# Editing a minibinder against a YolD-like protein

The starting design was a 74-residue minibinder that laid two helices against a YolD-like family protein from Bacillaceae. None of these binders was made or tested, and all structures and outcomes were computed.

Target sequence: MIRDRGLKKWKGFFMPEHISMLNKCYVDGKKLKKPVIDEQEFEEIGVIVMESLNYLVQIKLTVWQEGYFKYHSGVVSKVDQLMKYILLEIEGRNERIMIGNITGAERI

Starting binder: SLMELVERITRLIPIFIQMVKRLLEQMEKEVEESKDEKEKVEIVEETVDRIGKLASLFNFLVDELIERYKEKNQ

On the binder's first helix, Arg8 and Arg11 formed salt bridges with target Glu43, while Met19, Arg22 and Leu23 lay around target Asn54 and Tyr55. On the second, Leu54, Leu57, Leu61 and Leu65 covered a largely hydrophobic strip that included target Phe42 and Met50. Farther along, binder Arg68 reached the backbone of target Ile37, and binder Lys72 paired with target Glu39.

Each round made an edit to the reference, meaning the best design so far.

## Round 1: phenylalanine 58 to alanine

Binder Phe58, on the second helix, rested against target Met50. Cutting it back to alanine left computed binding about level, and the reference stood. Ala58 only grazed Met50, and binder Glu64 lost its salt bridge to target Lys84. The ring apparently contributed little.

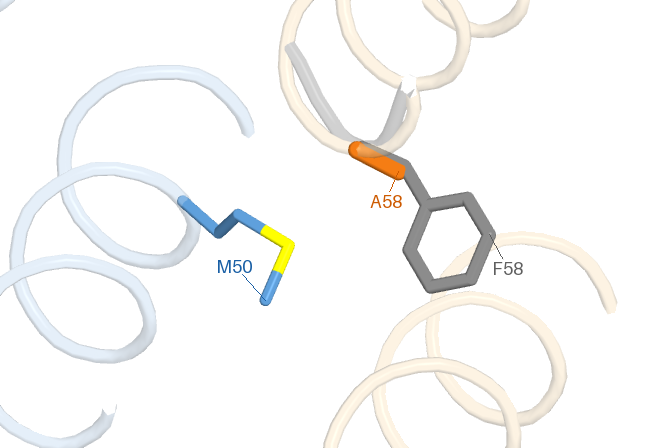
Phenylalanine 58 to alanine beside target Met50, with the old side chain in gray, the new one in orange and target residues in blue. Each close-up shows one of several predicted models, with close polar atoms joined by dashes; the description keeps to bonds found in a majority of the models.

## Round 2: arginine 11 to glutamine

Neutral glutamine replaced binder Arg11, which had formed a salt bridge with target Glu43. The variant ranked worse and was set aside. It had no reliably modelled pose, so its contacts were unknown, but losing a positive charge beside an acidic surface was a plausible cause.

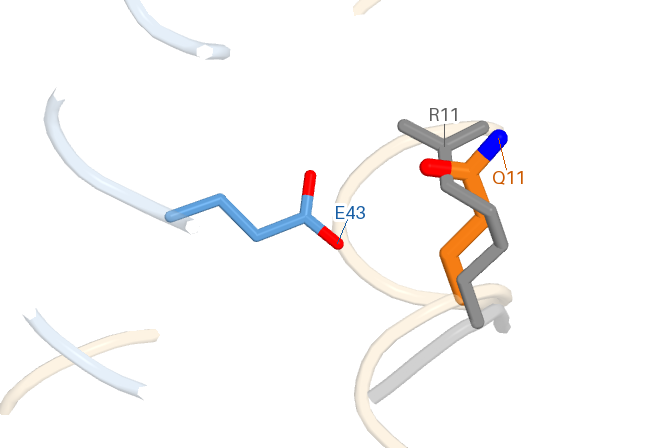
Arginine 11 to glutamine, shown with target Glu43.

## Round 3: lysine 53 to asparagine

Binder Lys53, which leaned on target Leu53 from the second helix, became asparagine. Predicted binding was stronger, and this design became the reference.

Asn53 kept the Leu53 contact, touched target Lys78 and hydrogen-bonded to the backbone of target Val79. Binder Ser56 also met target Gln81, although binder Glu64 lost its bridge to target Lys84. The short amide probably helped by satisfying an exposed backbone group on the target's strand, and removing a positive charge near Lys78 may have contributed.

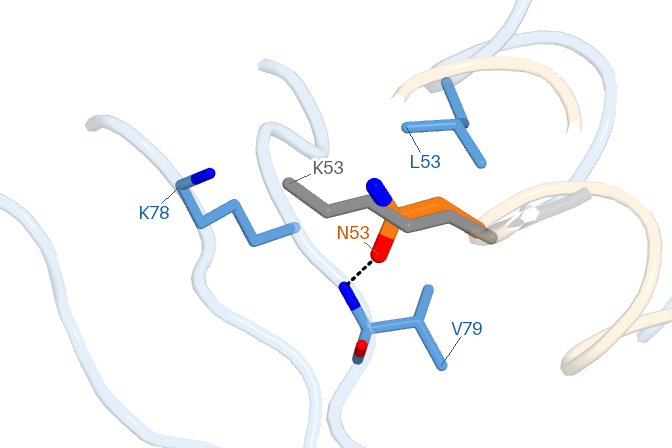
Lysine 53 to asparagine with target Leu53, Lys78 and Val79, the old binder overlaid on the new pose.

## Round 4: serine 56 to histidine

In the reference, binder Ser56 touched target Val79 and hydrogen-bonded to target Gln81. With histidine at this second-helix position, the design ranked about the same and was not kept. His56 touched both residues without the hydrogen bond, so its larger surface may have offset that loss.

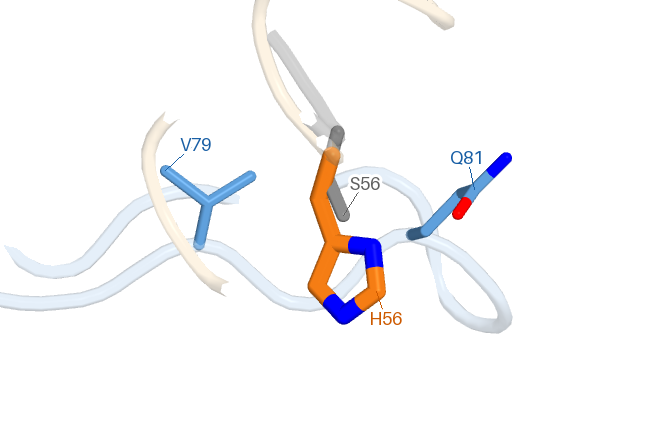
Serine 56 to histidine next to target Val79 and Gln81.

## Round 5: arginine 22 to proline

Proline took the place of binder Arg22, which lay against target Tyr55. Computed binding went down, and the edit was dropped. Pro22 hardly reached the tyrosine, although binder Met19 gained a backbone hydrogen bond to target Asn54. Proline lacks the amide hydrogen that a helix uses, so local strain may have added to the cost of the lost contact.

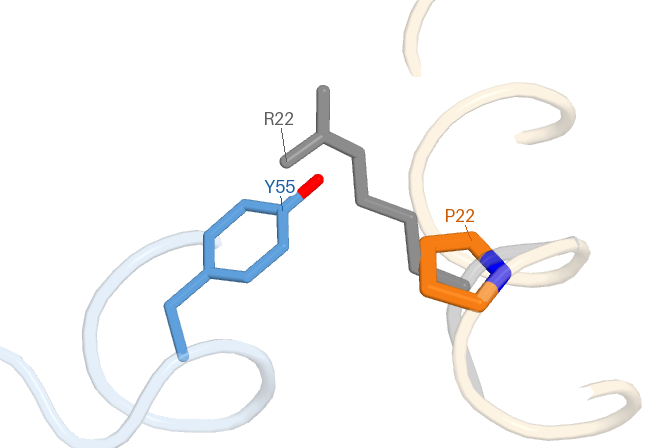
Arginine 22 to proline beside target Tyr55.

## Round 6: arginine 8 to glutamine

Binder Arg8 lay along target Glu39 and Gln40 and paired with target Glu43. Its glutamine variant scored below the reference, so arginine stayed. Gln8 hydrogen-bonded to the Glu39 backbone, and binder Leu54 and Leu61 gained contacts with target Leu53 and Met50, respectively. These apparently could not make up for the salt bridge.

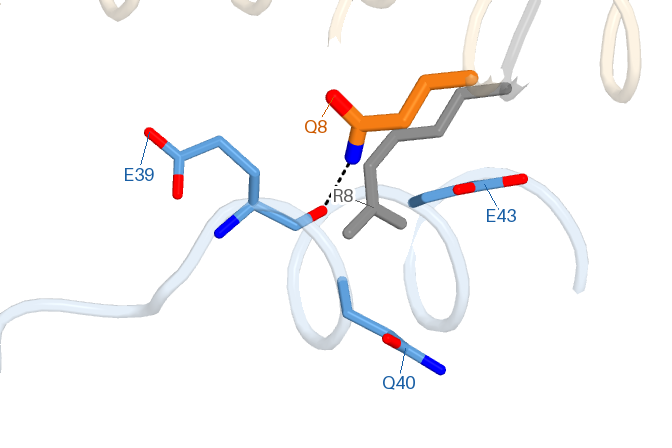
Arginine 8 to glutamine with target Glu39, Gln40 and Glu43.

## Round 7: glutamate 71 to glutamine

Binder Glu71, late in the second helix, had no consistent contact with the target. Changing it to glutamine made no real difference to predicted binding, and the reference held. Gln71 found no lasting partner either, suggesting that the charge here mattered little.

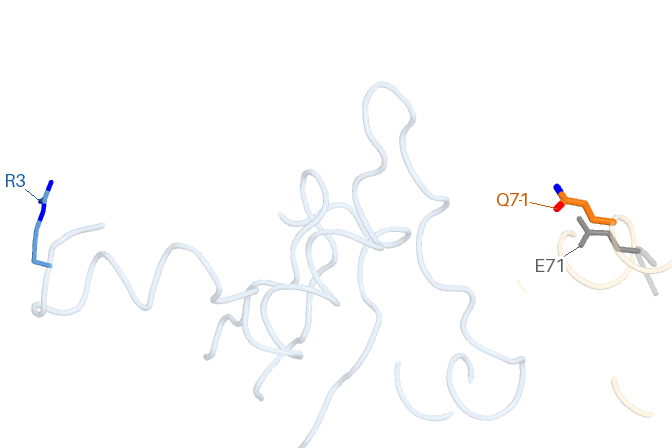
Glutamate 71 to glutamine, shown with target Arg3.

## Round 8: glutamate 7 to lysine

This edit reversed the charge of binder Glu7, a first-helix residue with no stable target contact. The lysine variant scored level with the reference and was not adopted. Lys7 also stayed unengaged, while binder Leu54 gained a contact with target Leu53 and binder Phe58 lost its contact with target Met50. Added positive charge seemed of little use without a partner in reach.

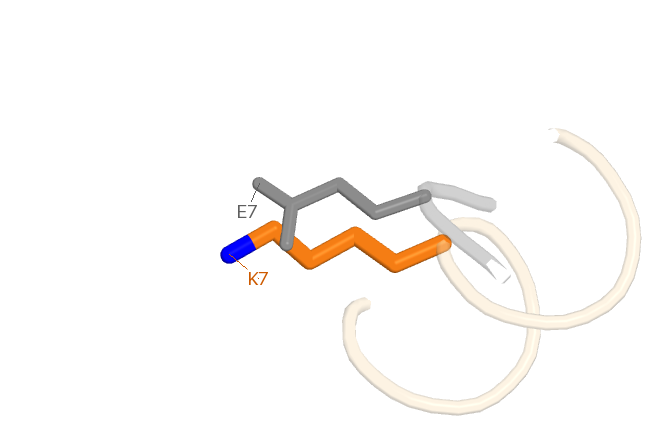
Glutamate 7 to lysine, with no target residue near enough to draw.

## Round 9: leucine 65 to glycine

Binder Leu65 sat against target Glu39 and Phe42, and glycine removed its side chain altogether. Predicted binding was weaker, so leucine remained. Gly65 made no steady contact, and binder Phe58 came away from target Met50. Both the lost packing and glycine's poor helix propensity were likely costs.

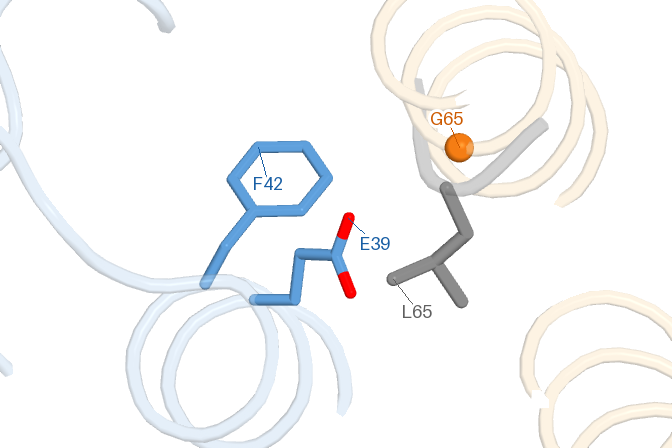
Leucine 65 to glycine beside target Glu39 and Phe42.

## Round 10: leucine 65 to arginine

The same binder leucine, next to target Glu39 and Phe42, was changed to arginine. This design ranked far worse and was discarded. No trustworthy pose emerged to explain why. Together with the glycine result, it suggested that the site needed hydrophobic cover for Phe42, despite the acidic residues nearby.

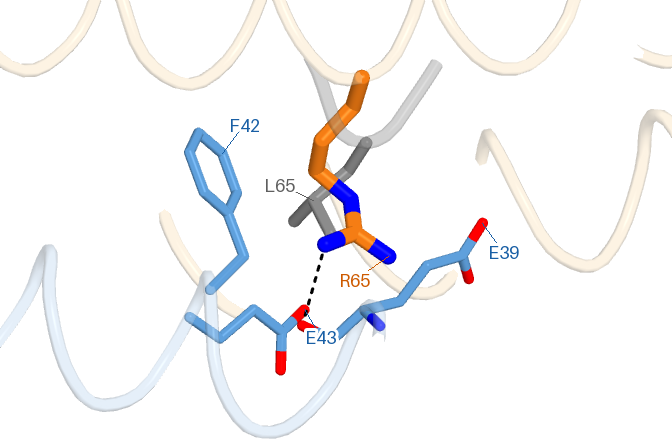
Leucine 65 to arginine with target Glu39, Phe42 and Glu43.

## Round 11: glutamate 64 to methionine

In the reference, binder Glu64 touched target Phe42 and formed a salt bridge with target Arg5. Methionine left computed binding essentially unchanged and was not carried forward. Met64 kept only the Phe42 contact, while binder Leu61 reached target Glu43 and binder Phe58 left target Met50. The bridge may have been worth little, or hydrophobic packing may have compensated.

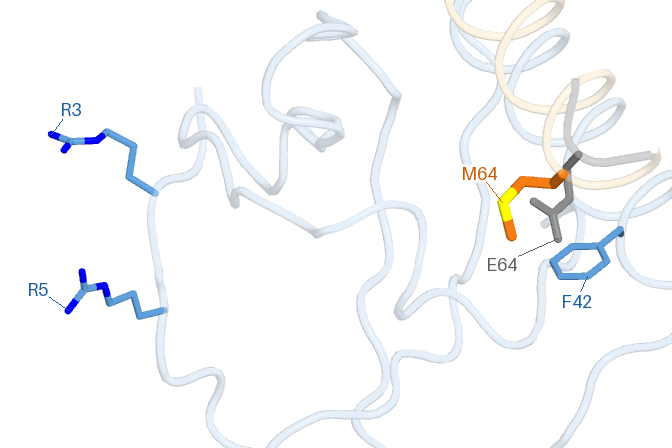
Glutamate 64 to methionine among target Arg3, Arg5 and Phe42.

## Round 12: arginine 22 to aspartate

Binder Arg22, still resting on target Tyr55, was exchanged for the shorter, oppositely charged aspartate. The variant was predicted to bind more tightly and became the reference.

Asp22 stayed against Tyr55 and added a hydrogen bond to it, and binder Met19 gained a backbone hydrogen bond to target Asn54. Because that backbone bond had also appeared with proline, the likelier source of the gain was the carboxylate, a good acceptor for a tyrosine hydroxyl.

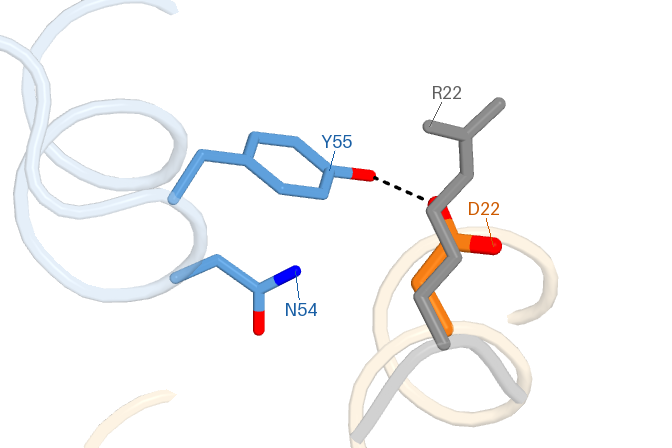
Arginine 22 to aspartate near target Asn54 and Tyr55.

## Round 13: phenylalanine 60 to tyrosine

Binder Phe60, on the second helix, nestled among target Phe42, Lys84 and Ile99. When tyrosine added a hydroxyl to the ring, computed binding went up, and the edit joined the reference.

Tyr60 had the same partners and no new hydrogen bond, so its own contacts did not explain the gain. Binder Ser56 picked up target Val79 and binder Leu61 picked up target Met50, hinting that the helix had settled more snugly.

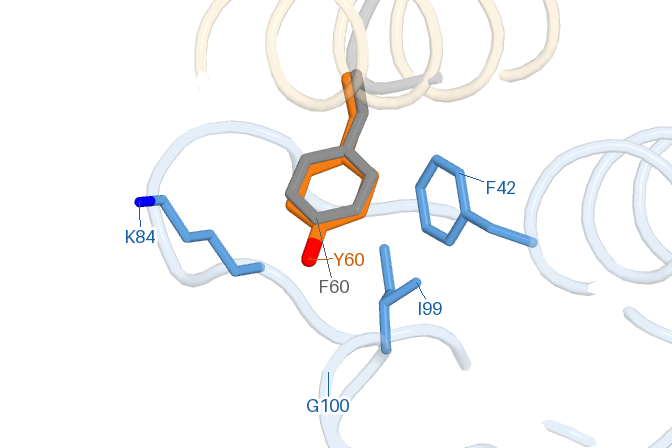
Phenylalanine 60 to tyrosine with target Phe42, Lys84, Ile99 and Gly100.

## Round 14: arginine 68 to histidine

Binder Arg68 stretched across target Glu39 and Phe42 to hydrogen-bond with the backbone of target Ile37, in a loop. The histidine variant scored below the reference and was dropped. His68 hydrogen-bonded to Glu39 but reached neither Ile37 nor Phe42, and binder Leu61 lost target Met50. Histidine was probably too short for this position.

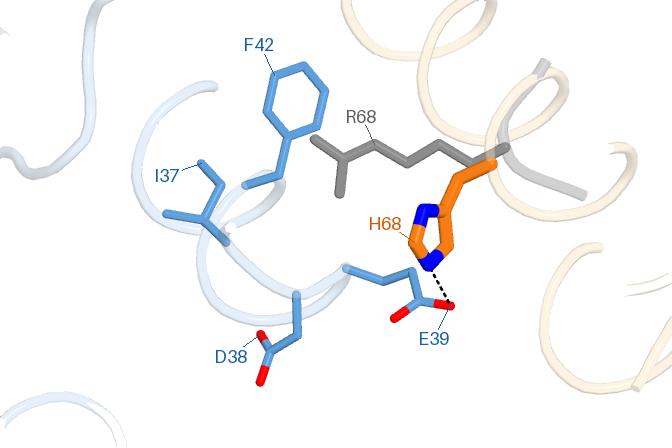
Arginine 68 to histidine with target Ile37, Asp38, Glu39 and Phe42.

## Round 15: aspartate 22 to glutamate

Binder Asp22, which touched and hydrogen-bonded to target Tyr55, was lengthened to glutamate. The two designs ranked about equally, so aspartate stayed.

Glu22 preserved the hydrogen bond, which may have been the feature that mattered. Other shifts seemed to cancel out. For example, binder Ile15 met target Val47, but binder Leu23 left target Asn54 and binder Glu4 approached the like-charged target Glu39.

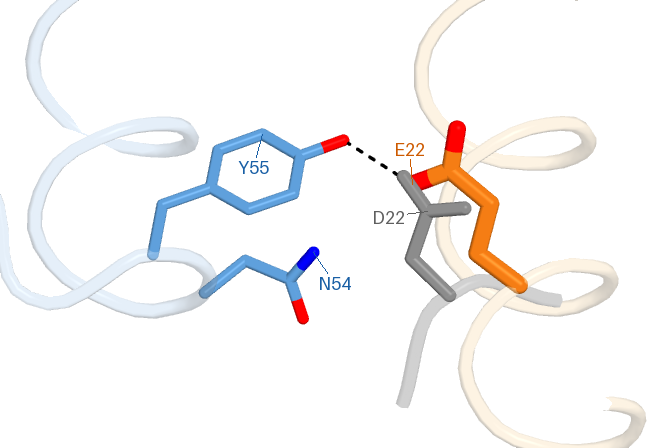
Aspartate 22 to glutamate near target Asn54 and Tyr55.

## Round 16: arginine 68 to valine

Valine replaced binder Arg68, with its hydrogen bond to target Ile37 and its contacts with target Glu39 and Phe42. The design was predicted to bind more weakly, and the reference stood. Val68 touched only Glu39, and binder Leu61 again lost target Met50. As with histidine, the likely problem was a lack of reach.

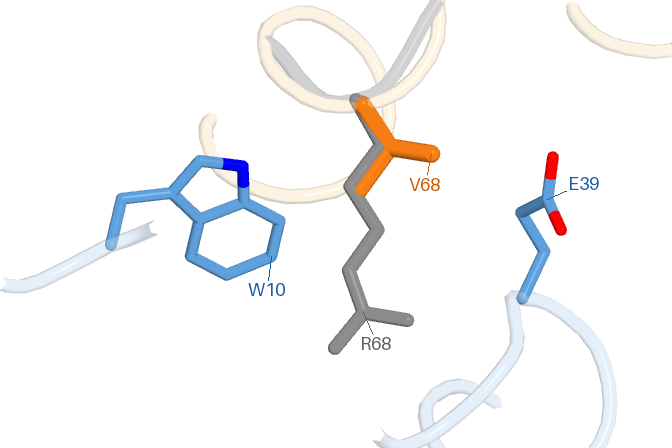
Arginine 68 to valine with target Trp10 and Glu39, the old binder overlaid on the new pose.

## Round 17: leucine 23 to serine

Binder Leu23, which pressed against target Asn54 from the first helix, became serine. This variant scored above the reference and replaced it.

Ser23 hydrogen-bonded to Asn54. Binder Arg50 traded its hydrogen bond to that residue's backbone for a packing contact, binder Leu54 also closed against the asparagine, and binder Phe58 lost target Met50. A small hydroxyl probably suited the polar amide better than a bulky hydrocarbon had.

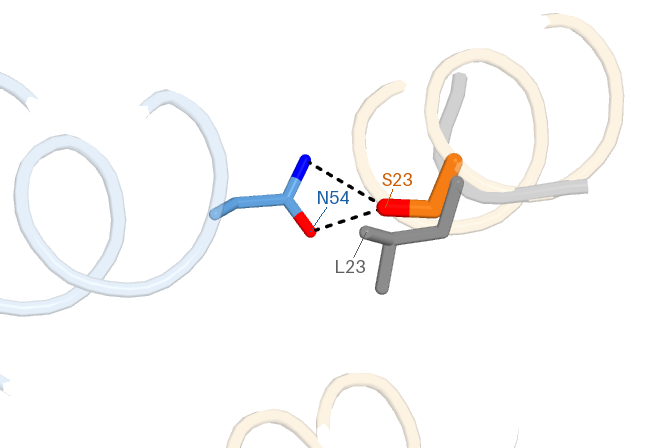
Leucine 23 to serine beside target Asn54.

## Round 18: asparagine 59 to phenylalanine

Binder Asn59, on the second helix, only brushed target Gln81 in the reference. With phenylalanine there, predicted binding was much the same, and the edit was not kept. The ring scarcely met Gln81 either, so its extra surface presumably went unused.

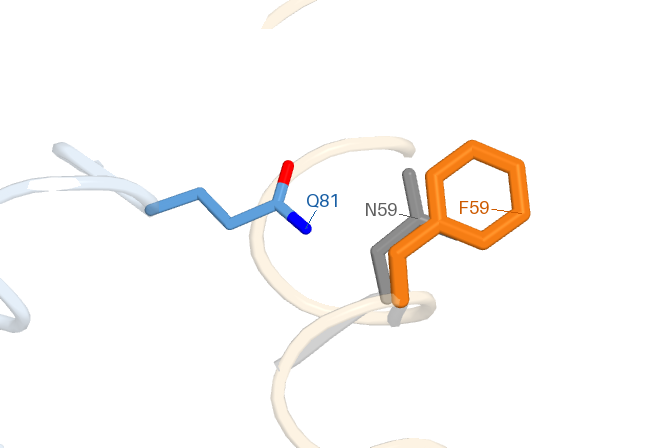
Asparagine 59 to phenylalanine with target Gln81, the old binder overlaid on the new pose.

## Round 19: asparagine 53 to valine

Binder Asn53 touched target Leu53 and Lys78 and hydrogen-bonded to the backbone of target Val79. On changing it to valine, computed binding went down sharply, and asparagine was retained.

Val53 lay against Leu53 and Val79, but its side chain could not hydrogen-bond. Binder Ser56 shifted from Val79 to target Gln81, and binder Leu61 lost target Met50. Since lysine had also lacked the backbone bond, that bond was the likeliest reason for asparagine's advantage. Valine's branched shape, awkward in helices, may have deepened the loss.

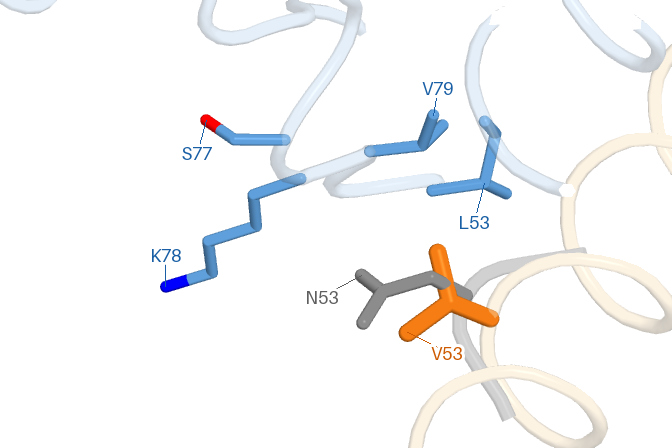
Asparagine 53 to valine with target Leu53, Ser77, Lys78 and Val79.

## The resulting design

The best design was the reference set in round 17, which ranked far better than the start. It carried arginine 22 to aspartate, leucine 23 to serine, lysine 53 to asparagine and phenylalanine 60 to tyrosine, and its interface was predicted with confidence.

Final binder: SLMELVERITRLIPIFIQMVKDSLEQMEKEVEESKDEKEKVEIVEETVDRIGNLASLFNYLVDELIERYKEKNQ

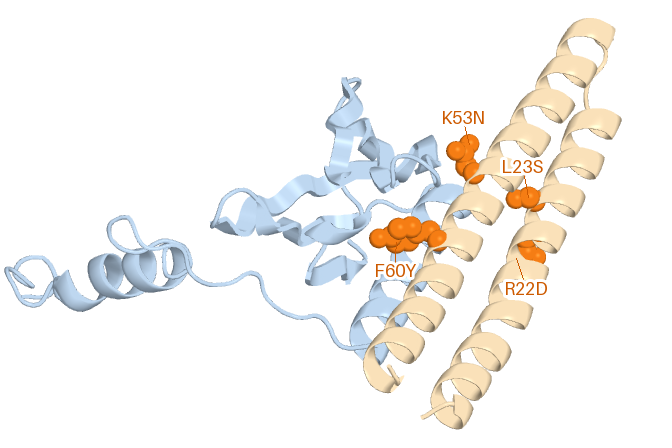
The whole final complex, with the target in pale blue, the binder in pale orange and the side chains that differ from the start as orange spheres.

## What this target wanted from a binder

The predictions favored a hydrophobic center, with binder leucines 54, 57, 61 and 65 covering the strip around target Phe42 and Met50, although only Leu65 was varied. Beside them, tyrosine was preferred to phenylalanine at binder position 60.

Around that center, they favored polar side chains matched to specific partners: binder Asn53 for the backbone of target Val79, binder Ser23 for target Asn54, and either acidic residue at binder position 22 for target Tyr55. At the target's acidic end they favored arginines, with binder Arg8 and Arg11 pairing with target Glu43 and binder Arg68 reaching the backbone of target Ile37.

In the binder, the predictions argued against glutamine at 8 or 11, shorter side chains at 68, proline at 22 and glycine at 65, and most strongly against arginine at 65 or valine at 53. The edits tried at binder positions 7, 56, 58, 59, 64 and 71 made little difference to predicted binding.